# Shaping a Minibinder Against a GNAT Family N-Acetyltransferase

The target is a GNAT family N-acetyltransferase from Flavobacterium. The site of interest combines a short helix near the start of its chain with neighboring strands and loops, presenting hydrophobic side chains bordered by polar ones.

Target sequence: MNMNKIDLVTIVPFSQEYKTAIKTLNEEWLQLHFKIEAEDERVLSDPKKHIIDQGGHIYYAFLENQIVGTVSLIKVNDNAYELSKMAVSSKYQGYGIGKKLLEHVIKEAQAIKIDKLLLYSNRKLKSALHLYYQHGFIEVPLGATNYERADIKMERNMK

The starting binder is a helical miniprotein of 84 residues: DPEEIIALLKSPSPKNWVAVVKQLLEKMKKLYKNGKFRELKELYKAVVKAFVENGSKYSKTFKKMFSKFVKTAVKLFKEKEENR

In silico complex, binder last:
């Protein structure tokens, strides 16, 4: 069996050793595609407080001695979590790391037995939306959102 | 054997960590040489996960040794890709 770079990507949970990686990766991604908004600054300034301590989870993709990607599950209520703060290092684009992170989050959401996984995105992110549709997400009414950049909301039934 | 190595990485005893990394390097090279690439990948990922989860417990010197272990593993996987 041949091994390639994606086969060495290892998904690991948040740890104190790499506590700043979520902020660094997300700010890099946001500056390439959008703007850093007030809600981003609030959450990324203290991810432990705003994600972990609220019952959420942070996952990292580890490769070549560094954290190269991240994704979070943010608790909305007892039955629903938001997939958020997905970012992959610009150096490691095109290797399928985003797909690995998404697959991991879905597996974790199934294991913790939540009812619904939701996300907010932007229609210009065609590859991301395609990936979400492939993994069982469907578009739902947008409603109120904390992010100006968000123009689409998607949900996946986890039951 | 791999489960024992992982347990040692999670141990509060720093005396064993250097010996564990040396054993891991030898184990990985043996798995590579014997063509057991699925087992090699599984071992590598389990070790990385344990190291990342327990990183605050490790000395700076051990973290440098572990970085060499990761670089050696990546080099072995790249060598497999180039020689197929």
């Amino acid at each position: 069996m041949n091994m390639n770079k994606i086969d060495l990507v290892t998904i690991v949970p948040f740890s104190q050793e790499y506590k700043t990686a979520i902020k660094t990766l997300n700010e890099e991604w946001l500056q390439l595609h959008f703007k850093i908004e007030a809600e981003d600054e609030r959450v990324l300034s203290d991810p432990k407080k705003h994600i972990i301590d609220q019952g959420g989870h942070i996952y990292y993709a580890f490769l070549e001695n560094q954290i190269v990607g991240t994704v979070s599950l943010i608790k909305v209520n007892d039955n629903a979590y938001e997939l958020s703060k997905m970012a992959v290092s610009s150096k490691y684009q095109g290797y399928g790391i985003g797909k690995k992170l998404l697959e991991h989050v879905i597996k974790e959401a199934q294991a913790i037995k939540i009812d619904k996984l939701l996300l907010y995105s932007n229609r210009k992110l065609k590859s991301a939306l395609h990936l979400y549709y492939q993994h069982g997400f469907i578009e739902v009414p947008l409603g109120a959102t904390n992010y100006e950049r968000a123009d689409i909301k998607m949900e996946r039934n986890m039951k | 054997d791999p489960e024992e190595i992982i347990a040692l990485l999670k141990s509060p005893s720093p005396k064993n960590w250097v010996a564990v990394v040396k054993q891991l390097l030898e184990k990985m090279k043996k798995l590579y040489k014997n063509g057991k690439f699925r087992e090699l990948k599984e071992l590598y990922k389990a070790v990385v996960k344990a190291f990342v989860e327990n990183g605050s417990k490790y000395s700076k010197t051990f973290k440098k040794m572990f970085s060499k272990f990761v670089k050696t593993a990546v080099k072995l996987f790249k060598e497999k890709e180039e020689n197929r």

Helix 3 of the binder runs along the target from Asp7 and Leu8 to Val12 and Tyr18, while helix 4 passes target Asn65 and reaches toward the amino terminus. Both helices touch target Phe62. All complexes described here are modeled, and all outcomes are computed rather than measured. Each trial makes one or more replacements in the parent, the best binder up to that point.

## Trial 1: V48F

V48F is predicted to weaken binding to the target. In the parent, Val48 of helix 3 rests against target Thr10 and Phe62. The variant has no reliably modeled binding position, but a reasonable inference is that a phenyl ring is too large for the space valine fills. Val48 stays.

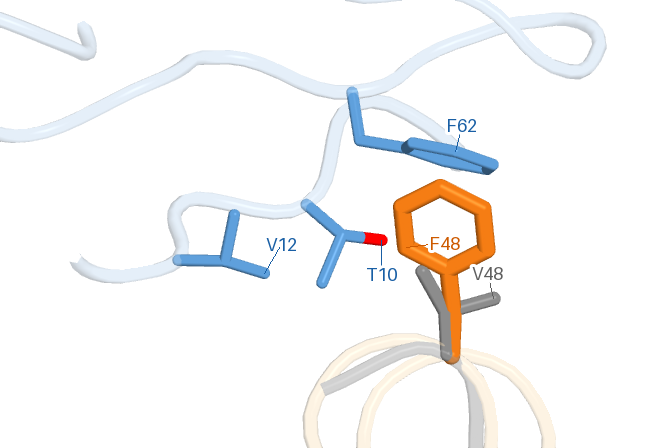
V48F is laid onto the parent's pose, with the old side chain in gray, the new one in orange, and target Thr10, Val12 and Phe62 in blue. Here and below, any dashes link polar atoms that lie close in one sampled model; the description keeps to bonds found in a majority of the models.

## Trial 2: V52Q+K71T

Variant V52Q+K71T has lower predicted affinity than the parent. Binder Val52, in helix 3, meets a hydrophobic patch of target Val12, Tyr18 and Phe62, whereas Lys71 in helix 4 only grazes target Asn65. The variant cannot be placed with confidence. Flexible, polar glutamine may cover the patch poorly, although the two replacements cannot be judged separately. Neither is kept.

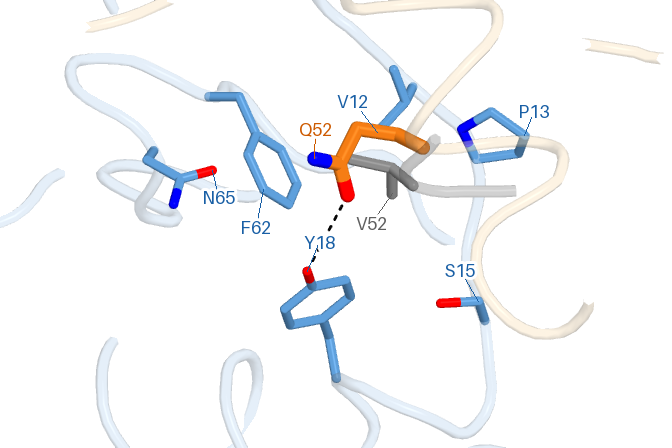
V52Q is shown with nearby target residues, including Val12, Tyr18 and Phe62.

## Trial 3: F77L+R84N

Applied to the parent, F77L+R84N is predicted to disfavor binding. Phe77 in binder helix 4 lies against target Leu8, and the binder's terminal Arg84 has no lasting partner. The pair removes an aromatic ring and a positive charge, but without a dependable model of the new complex, the contacts cannot identify the cause. The parent stands.

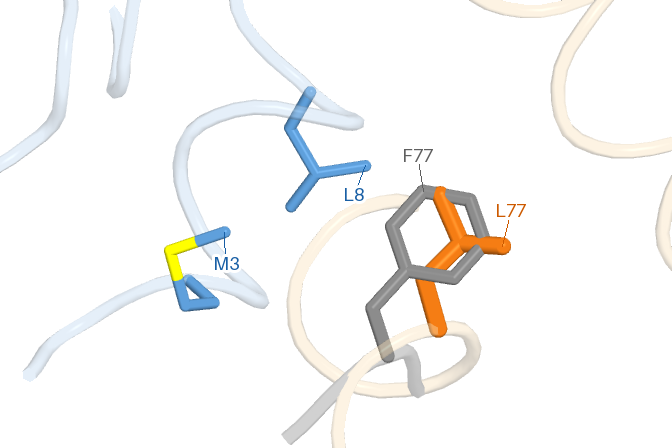
F77L is shown beside target Met3 and Leu8.

## Trial 4: V52H

The binder with V52H is expected to bind the target more avidly than the parent. His52 preserves valine's contacts with target Val12, Tyr18 and Phe62, and forms a hydrogen bond to Tyr18 in place of a backbone hydrogen bond to target Ser15. The imidazole probably suits this patch because it offers both a flat face for packing and nitrogens for hydrogen bonding.

Elsewhere, binder Phe37 gains contact with target Met3, and binder Val74 with target Glu64. Binder Lys49 shifts from target Val12 to Thr10, while binder Glu53 leaves target Pro13. V52H is carried forward.

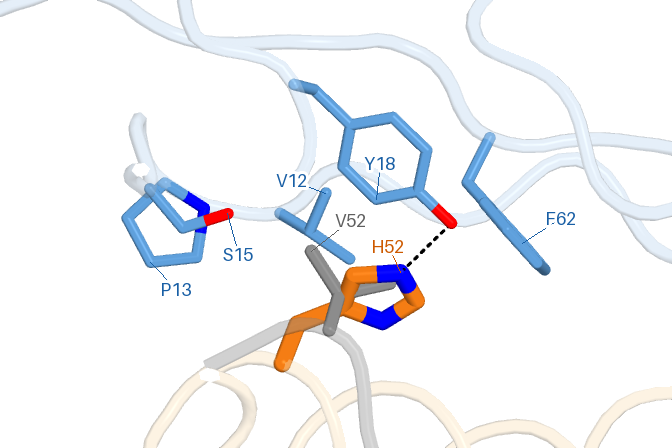
V52H is shown among target Val12, Pro13, Ser15, Tyr18 and Phe62.

## Trial 5: V48A+E81M

The V48A+E81M variant is predicted to bind far less tightly than the parent. Binder Val48 covers target Thr10 and Phe62, and Glu81 in helix 4 touches target Asn4. No convincing complex emerges for the variant. Alanine may underfill a space that phenylalanine overfills, though exchanging charged glutamate for methionine could also contribute. Both replacements are discarded.

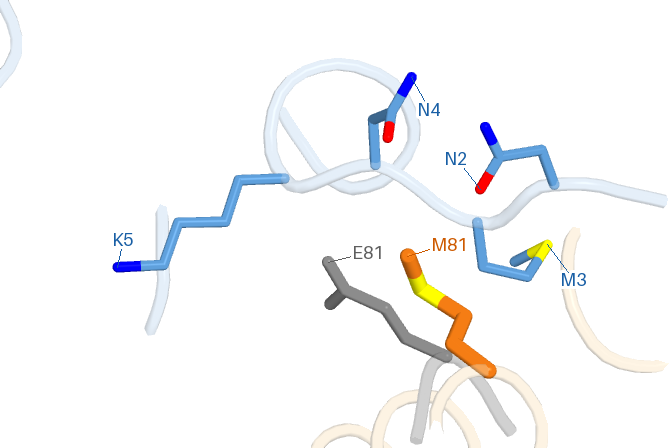
E81M is shown with target Asn2, Met3, Asn4 and Lys5.

## Trial 6: V70M

Where V70M is made, the binder's predicted affinity falls steeply. Val70 in helix 4 nestles against target Phe62, Glu64 and Asn65, and the variant's position on the target is uncertain. Since methionine is also hydrophobic, shape is the likely difficulty: a long, flexible side chain replaces a short, branched one. Val70 is retained.

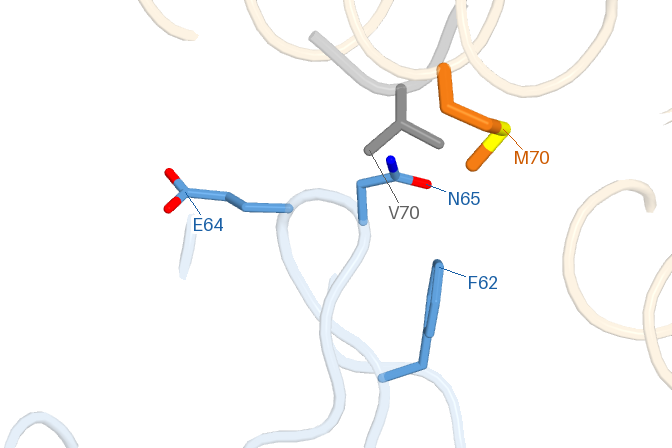
V70M is shown with target Phe62, Glu64 and Asn65.

## Trial 7: K63D+R84A

K63D+R84A greatly weakens predicted binding. In the parent, Lys63 of helix 4 only brushes target Glu17, and terminal Arg84 only brushes target Asn2. Aspartate might repel Glu17, but such marginal contacts do not explain so large a loss, and the variant yields no trustworthy arrangement to inspect. The parent is unchanged.

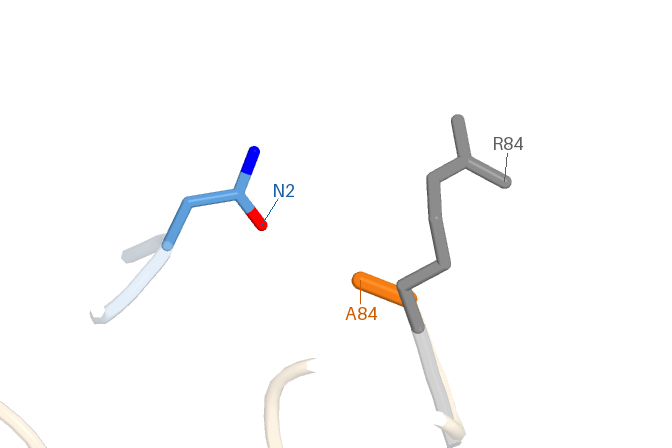
R84A is shown beside target Asn2.

## Trial 8: F37Y+S56K

For variant F37Y+S56K, computed affinity is higher than the parent's. Both positions lie in binder helix 3. Tyr37 rests against target Met3 as phenylalanine does, and neither serine nor lysine at position 56 makes a persistent target contact.

The new contacts arise elsewhere: Tyr32 in binder helix 2 reaches target Met3, and binder Glu53 returns to target Pro13. A small adjustment in how the binder sits may account for the gain, which cannot be assigned to either replacement alone. Both enter the parent.

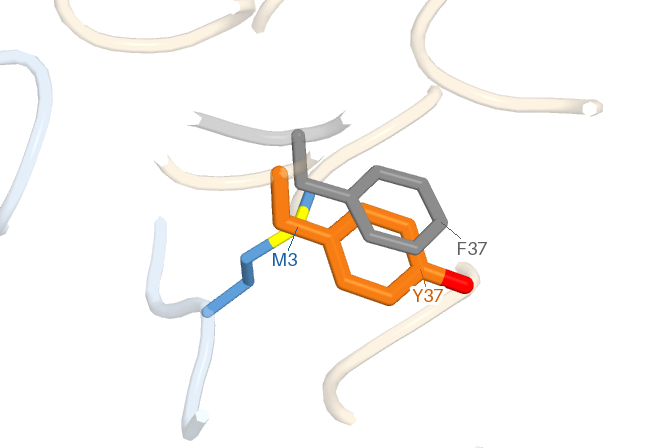
F37Y is shown next to target Met3.

## Trial 9: P2A+K41V+F77A

Applied to the parent, P2A+K41V+F77A favors modeled binding. In binder helix 3, Lys41 touches target Asp7, whereas Val41 also reaches target Met1 and Met3. In helix 4, Ala77 keeps phenylalanine's contacts with target Met3 and Asn4 but gives up Leu8. Position 2, in binder helix 1, has no steady target contact before or after.

Binder Leu40 now also meets target Met3, and binder Glu81 forms a hydrogen bond to the backbone of target Lys5. In exchange, binder Lys45 loses its contact with target Leu8 and its hydrogen bond to the backbone of Val9. The smaller side chains at 41 and 77 may let the target's amino-terminal methionines settle against a hydrophobic surface. All three replacements are carried forward, their individual contributions unresolved.

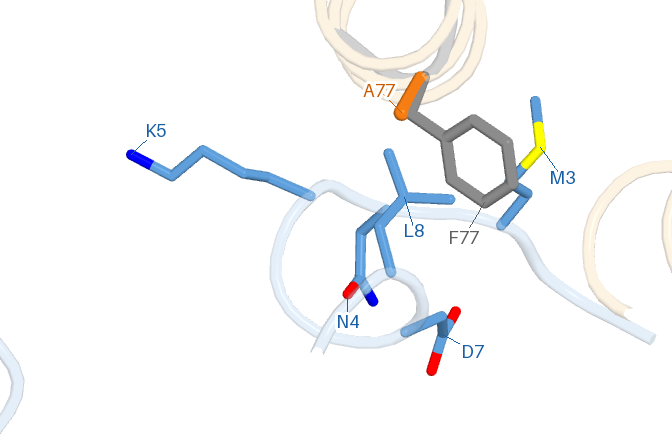
F77A is shown with target Met3, Asn4, Lys5, Asp7 and Leu8.

## Trial 10: Y32Q+S67T+K78Q

The binder with Y32Q+S67T+K78Q is expected to bind less avidly than the parent. Gln32 lacks tyrosine's contact with target Met3. In helix 4, Thr67 retains a backbone hydrogen bond to target Asn65 but trades serine's additional hydrogen bond for simple packing. Neutral Gln78 cannot form lysine's salt bridge with target Glu64 and merely skims target Lys5.

Binder Tyr37 and Leu40 also release target Met3, and binder Arg38 releases Met1. New contacts from binder Val41, Lys45 and Val74 to target Leu8 apparently fail to compensate. The set is dropped.

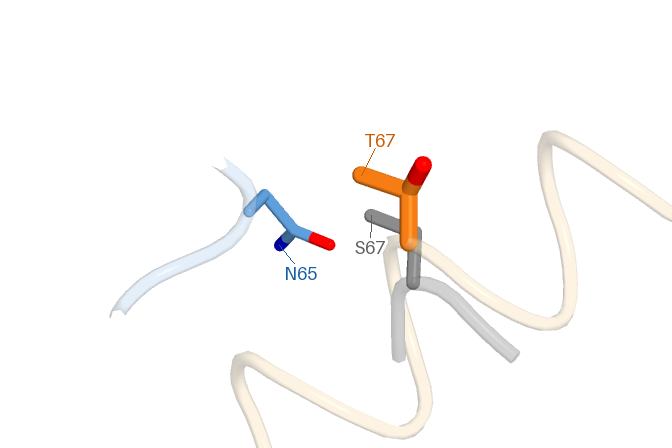
S67T is shown beside target Asn65.

## Trial 11: Y44V+V48L+S67H

Taken as a whole, the Y44V+V48L+S67H variant is predicted to bind much less tightly than the parent. Binder Tyr44 covers target Leu8, Val48 meets target Thr10 and Phe62, and Ser67 hydrogen bonds to target Asn65. The variant finds no well-defined placement. Valine may be too short at 44, while leucine and histidine may crowd their sites. None is adopted.

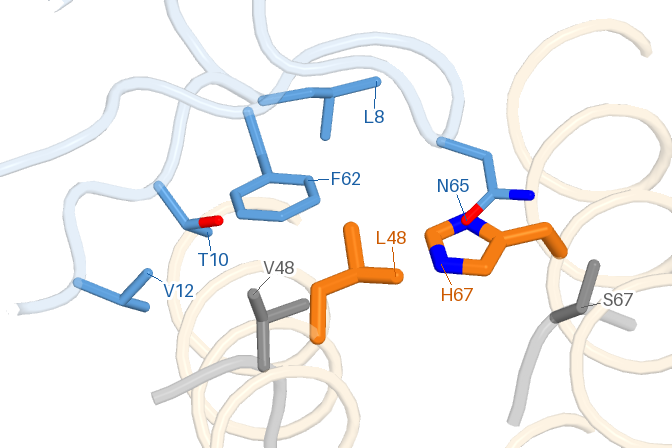
V48L and S67H are shown with target Leu8, Thr10, Val12, Phe62 and Asn65.

## Trial 12: H52P+V70L+A77S

Where H52P+V70L+A77S is made, predicted affinity drops sharply. The new contacts cannot be established, so the explanation rests on chemistry. Proline cannot reproduce the hydrogen bond from binder His52 to target Tyr18 and tends to distort helices. Leu70 adds bulk where valine meets target Phe62, Glu64 and Asn65, and Ser77 adds polarity where alanine meets target Met3 and Asn4. Any of these could contribute, and the parent stays.

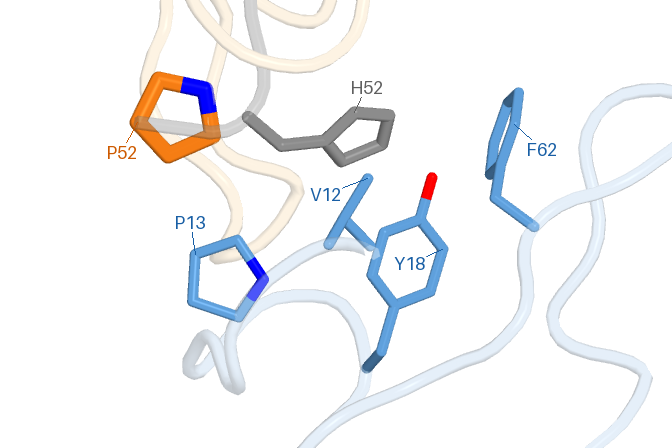
H52P is laid onto the parent's pose near target Val12, Pro13, Tyr18 and Phe62.

## Trial 13: V70M

V70M, made in the current parent, strongly weakens predicted binding. This time the modeled complex can be examined. Met70 still touches target Phe62 and Asn65 but no longer Glu64. Binder Phe66 also loses target Phe62, Ser67 loses its backbone hydrogen bond to target Asn65, and Lys78 loses its salt bridge with target Glu64. The longer side chain seems to disturb the seating of helix 4 over several turns. It is not kept.

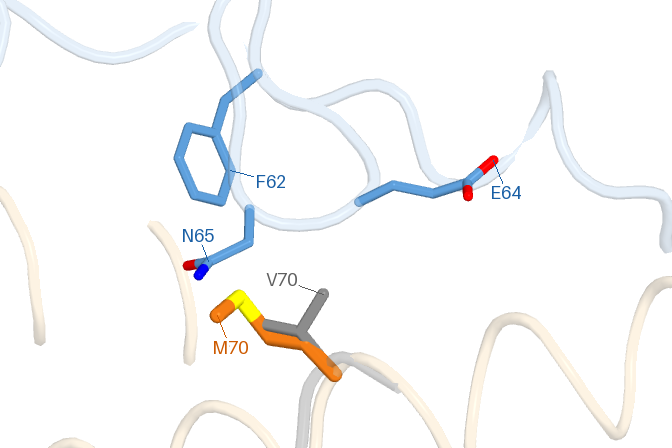
V70M is shown against target Phe62, Glu64 and Asn65.

## Trial 14: R38K+V70M

Variant R38K+V70M has far lower computed affinity than the parent. Arg38 in binder helix 3 lies against target Met1, which Lys38 scarcely reaches. Met70 again loses target Glu64, with the same accompanying losses at binder Phe66, Ser67 and Lys78. Because V70M alone produces that pattern, it probably explains most of the decline. Neither replacement is retained.

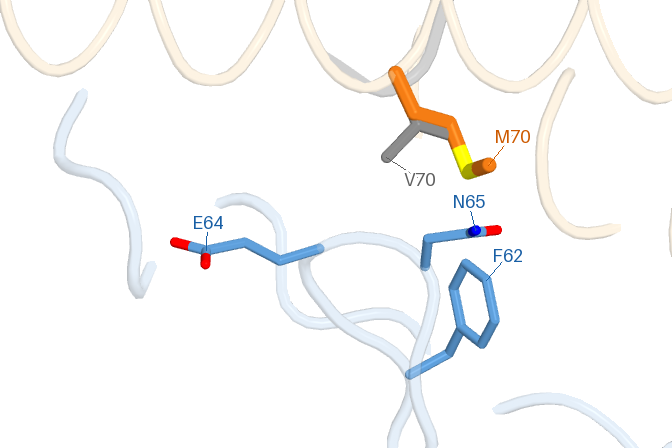
The V70M replacement of this pair is shown with target Phe62, Glu64 and Asn65.

## Trial 15: E53M

Applied to the parent, E53M is predicted to be roughly neutral for binding. Glu53 in binder helix 3 now makes only a glancing contact with target Pro13, and Met53 has no stable partner. Added hydrophobic surface presumably offers little when it is not buried against the target. Glu53 remains.

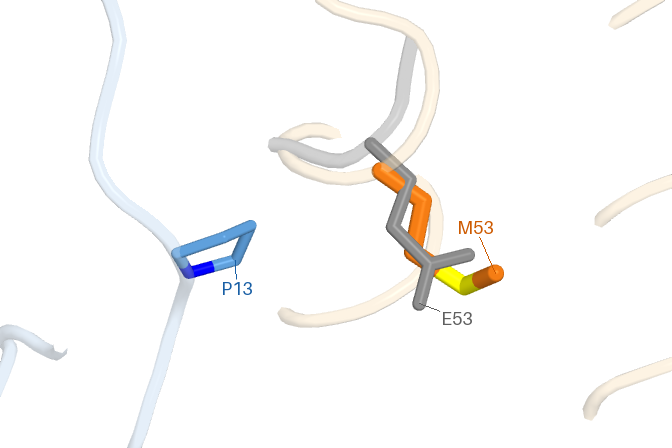
E53M is shown near target Pro13.

## Trial 16: K80L

The binder with K80L is expected to bind about as avidly as the parent. At this helix 4 position, both lysine and leucine lie against target Met3, suggesting that lysine's hydrocarbon stem already supplies the useful surface. Binder Arg38 loses contact with target Met1, with little apparent net cost. The parent is kept.

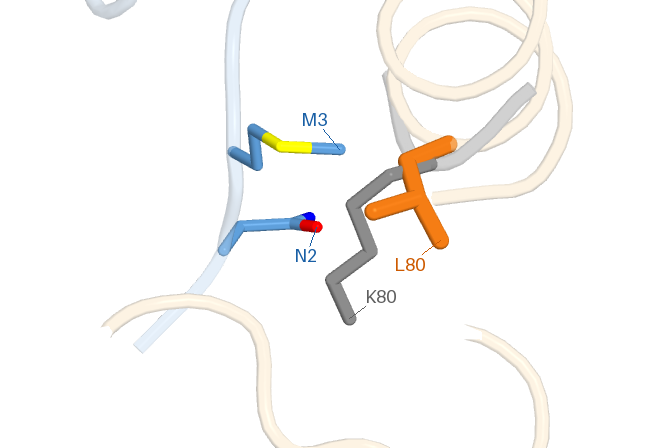
K80L is shown with target Asn2 and Met3.

## The final design

The best design is the variant from trial 9, which carries P2A+F37Y+K41V+V52H+S56K+F77A relative to the start. It is predicted to bind far better than the starting binder, and its interface is modeled with confidence.

Final sequence: DAEEIIALLKSPSPKNWVAVVKQLLEKMKKLYKNGKYRELVELYKAVVKAFHENGKKYSKTFKKMFSKFVKTAVKLAKEKEENR

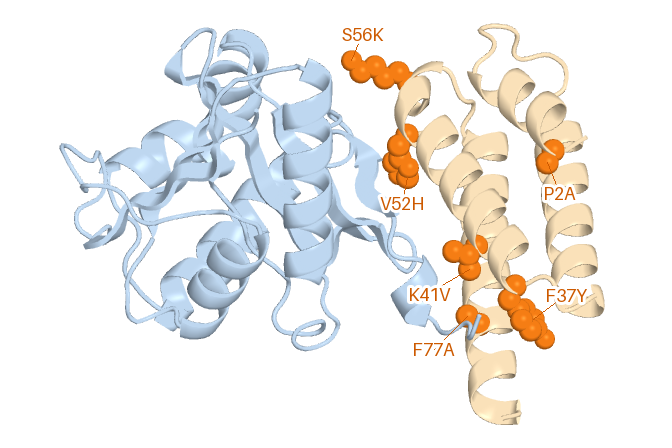
The whole final complex shows the target in pale blue and the binder in pale orange, with side chains that differ from the start as orange spheres.

## What this target wants from a binder

The predictions favor compact, branched valines at binder positions 48 and 70, both against target Phe62. Beside them, histidine at 52 combines packing with a hydrogen bond to target Tyr18. The favored design also keeps Tyr44 against target Leu8, a small hydrogen-bonding Ser67 at target Asn65, and a positive Lys78 opposite target Glu64, although these three are tested only in combinations.

Around target Met3, the models favor a largely hydrophobic cradle: tyrosines at binder positions 32 and 37, leucine at 40, and small nonpolar side chains at 41 and 77. This evidence likewise comes from contacts and grouped replacements. Binder position 80 accepts lysine or leucine, and 53 accepts glutamate or methionine.

The predictions argue most directly against methionine at 70 and phenylalanine at 48. With less certainty, they also discourage other changes of size at those positions, glutamine or proline at 52, aspartate at 63, and replacements that sacrifice the polar contacts with target Glu64 and Asn65.